Q: Which surface of the target does this nanobody cover? The target is a DUF3806 domain-containing protein from Alteromonadaceae.

Target sequence: MTPKELEELMSDCAENAVKTAKDEFDVTLDFSKQSIANVDDLLLSFIDKYHDQALENEAVFTLCNIFGAYTGETMRRFVDNSQWIYDQSNPNAPYVLLGVGENTYAFAGICYERLVNNSETSVQEYFTKALANHQ

Starting nanobody: QVQLVESGGGLVQAGGSLRLSCAASGIIVRFSSTAWYRQDPGKQRALVARIRLSGRIDYDDSVKGRFTISRDNAKNTVHLQMNSLKPEDTAVYYCNARVVLTRKDYWGQGTQVTVSS

The predicted pose of the binder on its target:
């Protein structure tokens, strides 16, 4: 995947997150810092809503990348010199990182940890710490 | 196990309408790029309509104003409303879904649309 294709895909994922939040839960995601608290709740609400559909790993992977992209695109509005990085070291489970300066941030990964750690991991807390490194 | 199952094809007179449906399992259509393709005998599949992951919609020029692609996220289905049908619309129609990052394409088995003059 070219860098340009990855940037377009991440932008499309973030737009999908905005529409999904509004359509499914009547929640506004406006790319503000404050909206990231809503991502924490949306992840759990989405899993609860689809629990009876026996979601497979691919659907959970997709959910995490959708809201991880939203979170990363939100950070990009408050920092300079950022780019998405595509990691294919495992071709069956590729993932993305947001590069900001010399740091990388795993927003999709933190979304996944929140889902498997019974809401003890916070996307908002991770985002706040990540942003603080560049303020 | 991702499966896409098309229905709604058949024989219809020119000027008529058909509604194609694609039931998806193993993916969530809201989080996928979904499309309808057609295949004429001896030719490769050609894009008819696509809903991008962002929600933006593309149509082939030959169907603009006559066909409408839509999705029902509650039923996890994609539809193609085909109006003002012409004999040239005769083909096998396939549902397609592409899941984010893996770039895997999933295809249905196809449904025949036949438009008589």
């Amino acid at each position: 995947m070219t860098p340009k294709e990855l940037e377009e895909l991440m932008s499309d994922c973030a737009e999908n997150a905005v529409k999904t939040a509004k359509d499914e839960f009547d929640v506004t995601l406006d790319f503000s810092k404050q909206s990231i608290a809503n991502v924490d709740d949306l992840l759990l609400s989405f899993i609860d809503k689809y629990h009876d559909q026996a979601l497979e790993n691919e659907a959970v992977f997709t959910l995490c990348n959708i809201f991880g992209a939203y979170t990363g695109e939100t950070m990009r509005r408050f920092v300079d010199n950022s780019q998405w990085i595509y990691d294919q070291s495992n071709p069956n489970a590729p993932y993305v990182l947001l590069g900001v300066g010399e740091n990388t941030y795993a927003f999709a990964g933190i979304c996944y940890e929140r889902l498997v750690n019974n809401s003890e991991t916070s996307v908002q807390e991770y985002f706040t710490k990540a942003l603080a490194n560049h303020q | 196990q991702v499966q896409l199952v098309e229905s709604g094809g058949g024989l219809v007179q020119a000027g008529g309408s058909l509604r194609l449906s694609c039931a998806a399992s193993g993916i969530i259509v809201r989080f996928s790029s979904t499309a309808w393709y057609r295949q004429d005998p001896g030719k490769q599949r050609a894009l008819v309509a696509r809903i991008r992951l962002s929600g933006r919609i593309d149509y082939d020029d030959s169907v603009k104003g006559r066909f409408t692609i839509s999705r029902d996220n509650a039923k996890n289905t994609v539809h193609l409303q085909m109006n003002s049908l012409k004999p040239e619309d005769t083909a096998v129609y396939y549902c397609n879904a592409r899941v984010v990052l893996t770039r895997k394409d999933y295809w249905g088995q196809g449904t025949q649309v036949t438009v008589s003059s």

A: It covers a mostly helical face, where the target's nonpolar Phe46, Leu63 and Ile66 lie near acidic residues such as Asp12, Asp23 and Glu58. CDR3 also reaches the target's strands at Tyr86 and Val96. Numbering is sequential along each chain, not by an antibody scheme. All structures and substitution effects here are inferred from computed predictions rather than measured.

Q: What does T102S do in CDR3?

A: Predicted binding is about the same, so the starting design remains the running best. Thr102 only grazes the target's Glu58 and Phe61, and serine, a methyl group smaller, still brushes Glu58.

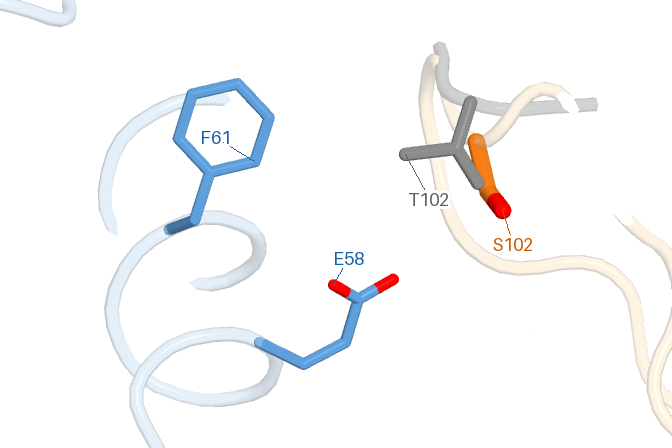
T102S is shown with the old side chain in gray, the new one in orange, and target residues Glu58 and Phe61 in blue. These views use one predicted model apiece and draw its polar contacts as dashes; some don't hold up in repeat predictions, and the text doesn't count them.

Q: What about V99L, in the same loop?

A: It brings no clear predicted change and is not kept. Valine and leucine both rest against the target's Glu58, so the extra carbon finds no new partner.

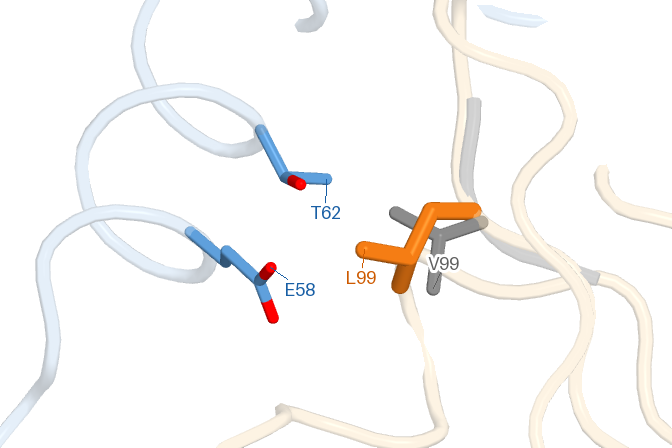
V99L is shown with target residues Glu58 and Thr62.

Q: How does S54M in CDR2 fare?

A: This candidate is expected to bind about as well, and is set aside. Ser54 touches target Asp12 and makes a backbone hydrogen bond to Lys19. Methionine loses that bond but spreads across Asp12, Glu15 and Asn16, while the binder's Arg56 loses its salt bridge to Asp12. The changes may cancel.

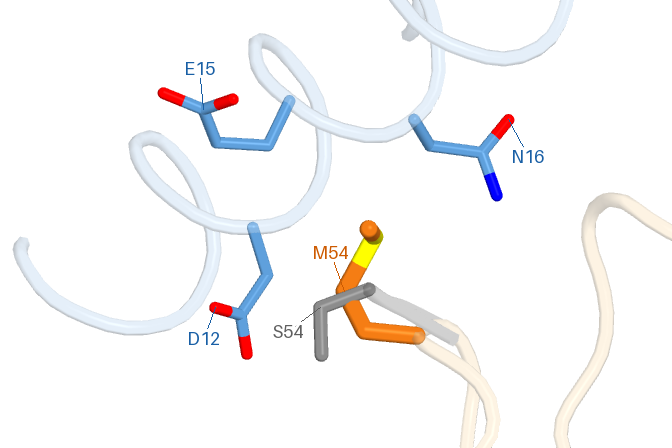
S54M appears beside target residues Asp12, Glu15 and Asn16.

Q: And F31Q in CDR1?

A: That is a predicted loss, so phenylalanine stays. Its ring nestles among the target's Asn16, Thr20, Phe46, Thr62, Leu63 and Ile66, whereas glutamine retains only Ile66. A polar amide probably suits this largely nonpolar pocket poorly.

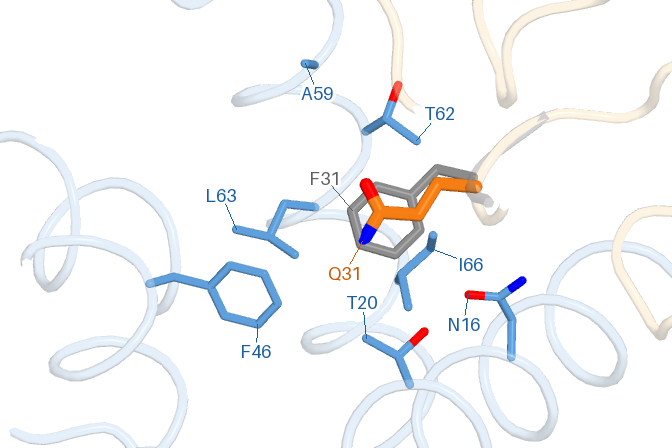
F31Q is shown among target residues including Phe46, Thr62, Leu63 and Ile66.

Q: What happens with V100P in CDR3?

A: The candidate is expected to be a stronger binder and becomes the running best. Proline sits against the target's Cys13 and Thr62 just as valine does, so the contacts don't explain the gain. Its ring restricts the backbone and may hold the loop in a suitable shape.

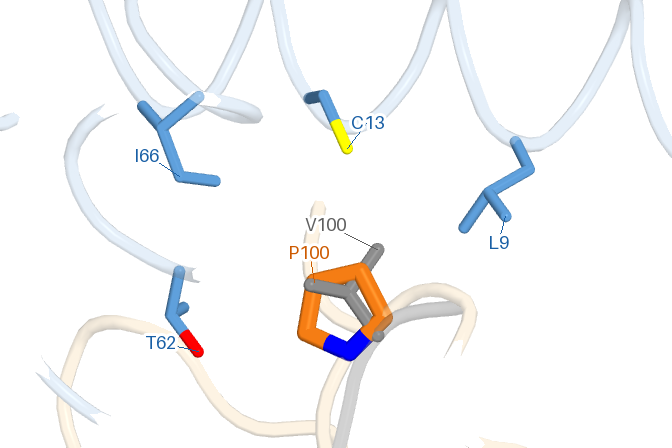
V100P appears with target residues Leu9, Cys13, Thr62 and Ile66.

Q: With Pro100 in place, what does F31Y do?

A: It makes a far poorer predicted binder and is dropped. Tyrosine meets the same target residues as phenylalanine, though the binder's Leu53 loses contact with target Ile66. The added hydroxyl may crowd the pocket or be buried without a hydrogen-bond partner.

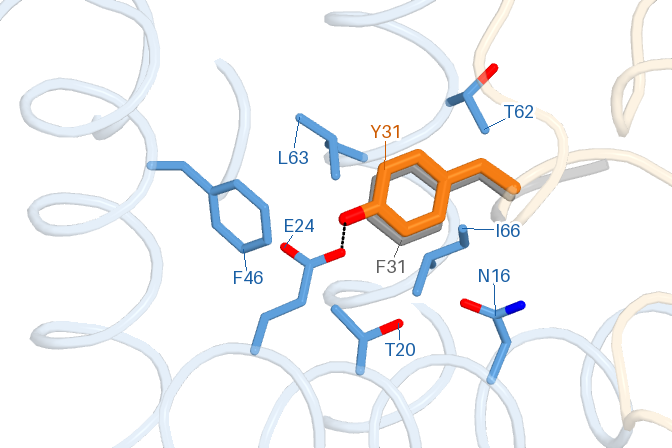
F31Y is shown with target residues including Thr20, Phe46, Leu63 and Ile66.

Q: How about S54H?

A: Predicted binding holds level, and serine stays. Histidine keeps the contact with target Asp12 and adds Glu15, but gives up the backbone hydrogen bond to Lys19, apparently an even trade.

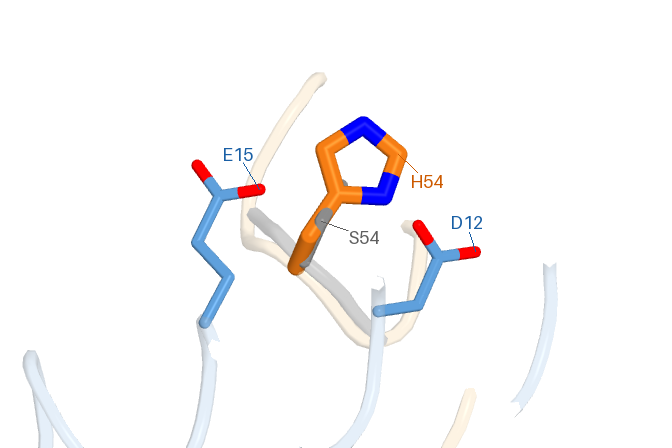
S54H appears beside target residues Asp12 and Glu15.

Q: What does G55D do next door?

A: The prediction is essentially unchanged, so glycine remains. It has no steady target contact, while aspartate forms a salt bridge with the target's Lys19. Such a pair may barely repay the cost of displacing water from both charges.

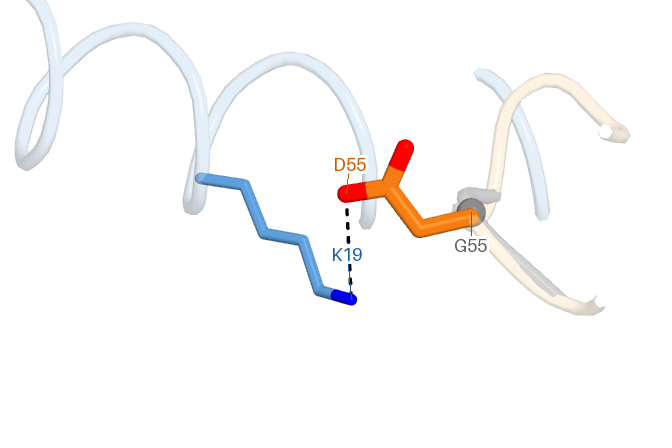
G55D is shown with target residue Lys19.

Q: And the charge reversal R30D in CDR1?

A: It is a comparable predicted binder and is not carried forward. Arg30 makes a salt bridge with target Asp23 and hydrogen bonds to Asn16, Lys19 and Thr20. Aspartate keeps only the backbone bond to Asn16 and sits near the like charge of Glu24. New contacts from the binder's Asn73 to target Glu24 and Tyr50 may compensate.

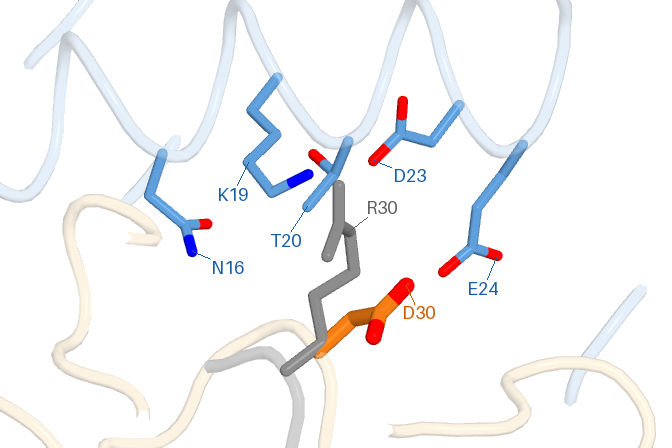
R30D appears with target residues Asn16, Lys19, Thr20, Asp23 and Glu24.

Q: What comes of F31L?

A: It gives a predicted gain, and Leu31 joins Pro100 in the running best. Leucine lets go of target Thr20 but keeps Phe46, Thr62, Leu63 and Ile66. Taken with glutamine and tyrosine, this suggests that the pocket prefers a wholly nonpolar side chain, and that a branched one fits more easily than a flat ring.

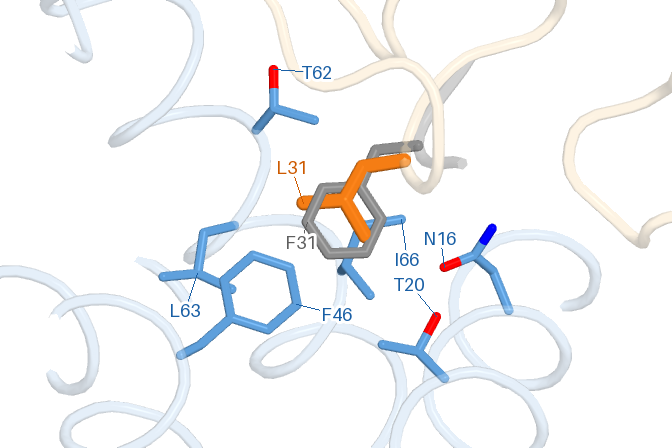
F31L is shown among target residues including Thr20, Phe46, Thr62, Leu63 and Ile66.

Q: How does L101V in CDR3 compare?

A: This candidate is a better predicted binder, so Val101 is carried forward too. Valine gives up leucine's contacts with the target's Leu9 and Met10 and picks up Tyr95, keeping Asn65, Val96 and the backbone hydrogen bond to Tyr86. Elsewhere, binder Tyr106 gains a hydrogen bond to target Glu58, and binder Arg30 a salt bridge to target Glu24. The shorter side chain may let the loop settle better against the strands.

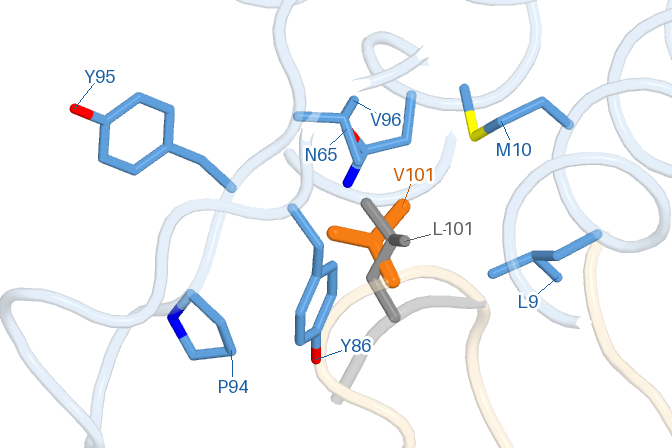
L101V appears with target residues including Leu9, Met10, Tyr86, Tyr95 and Val96.

Q: What is the effect of V99H?

A: The predicted loss is large, and valine stays. Histidine leaves target Glu58 for Phe61 and Thr62, hydrogen bonding to the latter. Meanwhile binder Pro100 loses target Cys13, and binder Val101 loses target Tyr95 and Val96. Since leucine is tolerated here in the starting design, the likely trouble is that the polar ring shifts the loop at its neighbors' expense.

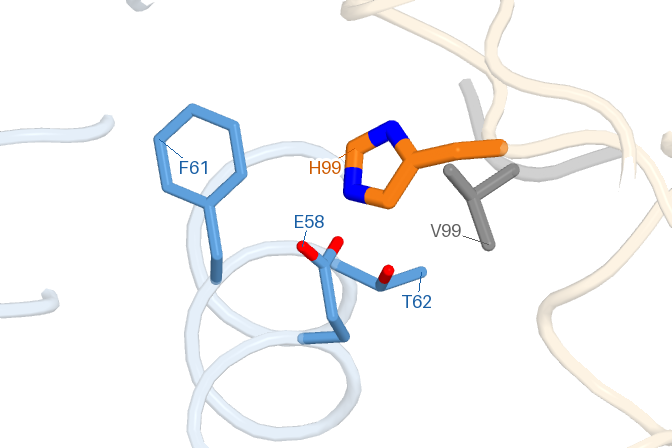
V99H is shown with target residues Glu58, Phe61 and Thr62.

Q: What about I28L in CDR1?

A: Expected binding is much the same, so the substitution is not kept. Both isomers lie against the target's Phe46 and Tyr50, with leucine exchanging Ala59 for Leu55. This nonpolar patch seems to accept either shape.

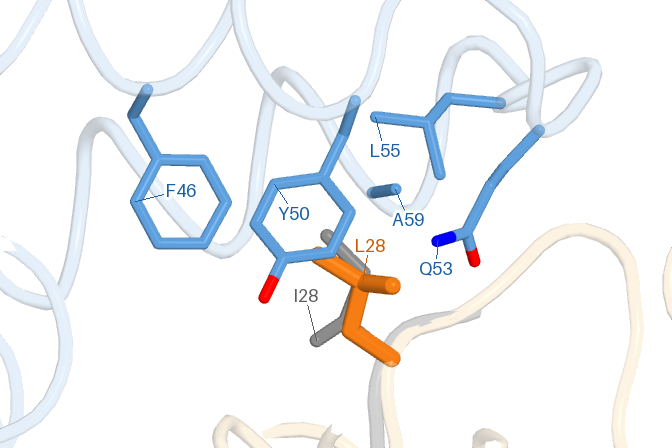
I28L appears with target residues including Phe46, Tyr50, Leu55 and Ala59.

Q: And D58V in the binder's CDR2?

A: It is predicted to be neutral, and the running best stands. Neither aspartate nor valine makes steady contact with the target, which probably explains why removing the charge matters little.

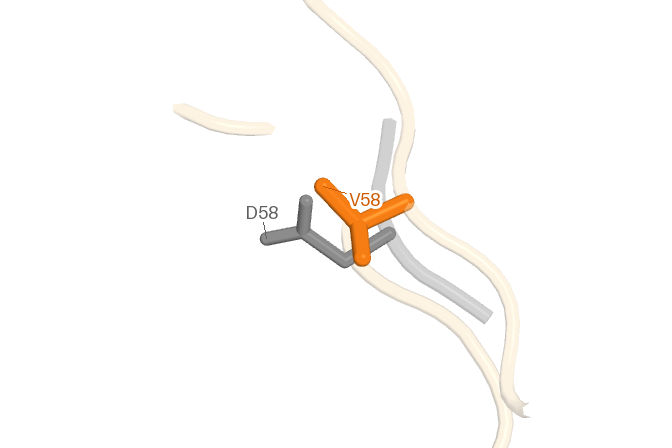
D58V is shown with no target residue close enough to be drawn.

Q: What does T102S do in the current running best?

A: Again there is no real predicted change, and threonine stays. Thr102 now leans on target Pro94, while serine only skims Glu58, Tyr86 and Pro94. The methyl group seems to contribute little in either setting.

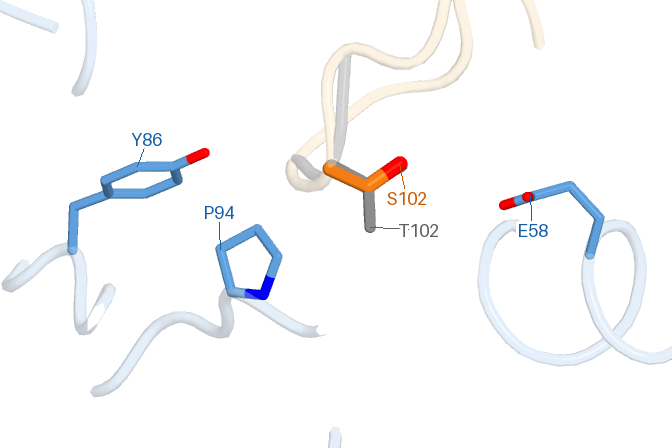
T102S appears beside target residues Glu58, Tyr86 and Pro94.

Q: How does L53R in CDR2 turn out?

A: The candidate is expected to be a far weaker binder and is dropped. Leu53 fits against the target's Asp12, Cys13, Asn16 and Ile66, with a backbone hydrogen bond to Asn16. The arginine variant cannot be placed reliably, so its contacts are unknown. A long, charged side chain plausibly fails to fit this partly nonpolar site, despite the nearby Asp12.

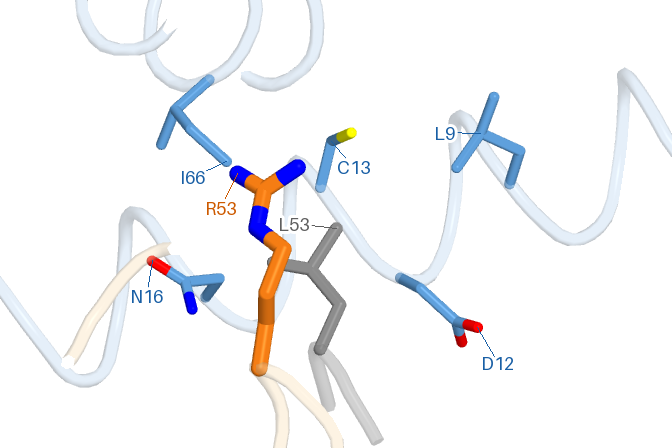
L53R is laid onto the earlier design's pose, with target residues Leu9, Asp12, Cys13, Asn16 and Ile66.

Q: What does G26D do in CDR1?

A: It yields a poorer predicted binder, so glycine is retained. Either residue only grazes the target around Glu56 and Ala59, but the loop's other contacts shift. The binder's Ile28 and Leu31 both lose target Phe46, while its Ile27 moves onto target Phe46, Tyr50 and Leu55. Glycine may allow a backbone shape that aspartate disfavors.

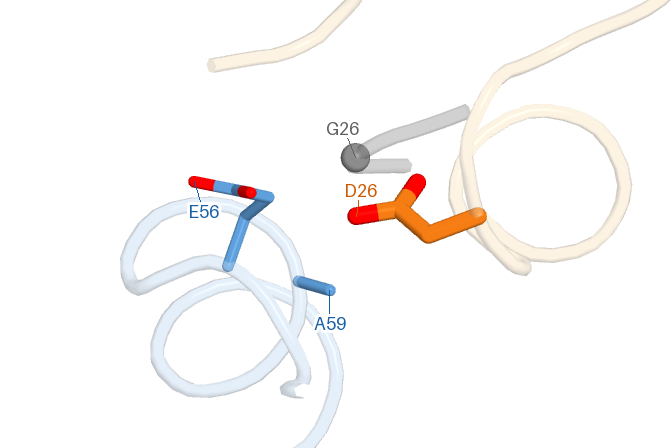
G26D is shown with the old binder laid onto the new pose, beside target residues Glu56 and Ala59.

Q: Which design is best overall?

A: The one combining V100P, F31L and L101V. It is expected to be a far stronger binder than the start, and its interface is predicted with confidence.

Final nanobody: QVQLVESGGGLVQAGGSLRLSCAASGIIVRLSSTAWYRQDPGKQRALVARIRLSGRIDYDDSVKGRFTISRDNAKNTVHLQMNSLKPEDTAVYYCNARVPVTRKDYWGQGTQVTVSS

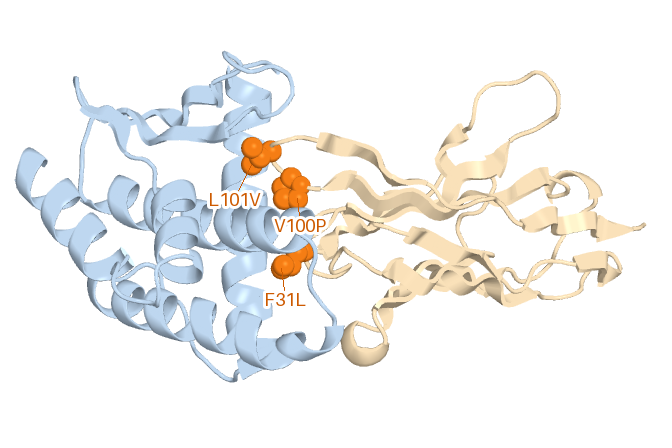
The whole final complex is shown with the target in pale blue, the binder in pale orange, and the side chains that differ from the start as orange spheres.

Q: What does this target want from a binder?

A: The predictions favor compact nonpolar side chains at the heart of the interface. Binder Leu31 fills the pocket at target Phe46, Leu63 and Ile66, and binder Leu53 covers target Cys13 and Ile66, with isoleucine or leucine at position 28 against target Tyr50. In CDR3 they favor Pro100 against the helices, Val101 against the strands, and valine or leucine at 99.

Around this core, binder Arg30, Arg56 and Tyr106 meet the target's acidic residues, although Arg30 can give way to aspartate at little predicted cost. Extra contacts from positions 54 and 55 bring no predicted gain. The predictions argue against polar groups at 31, arginine at 53, histidine at 99 and aspartate in place of Gly26.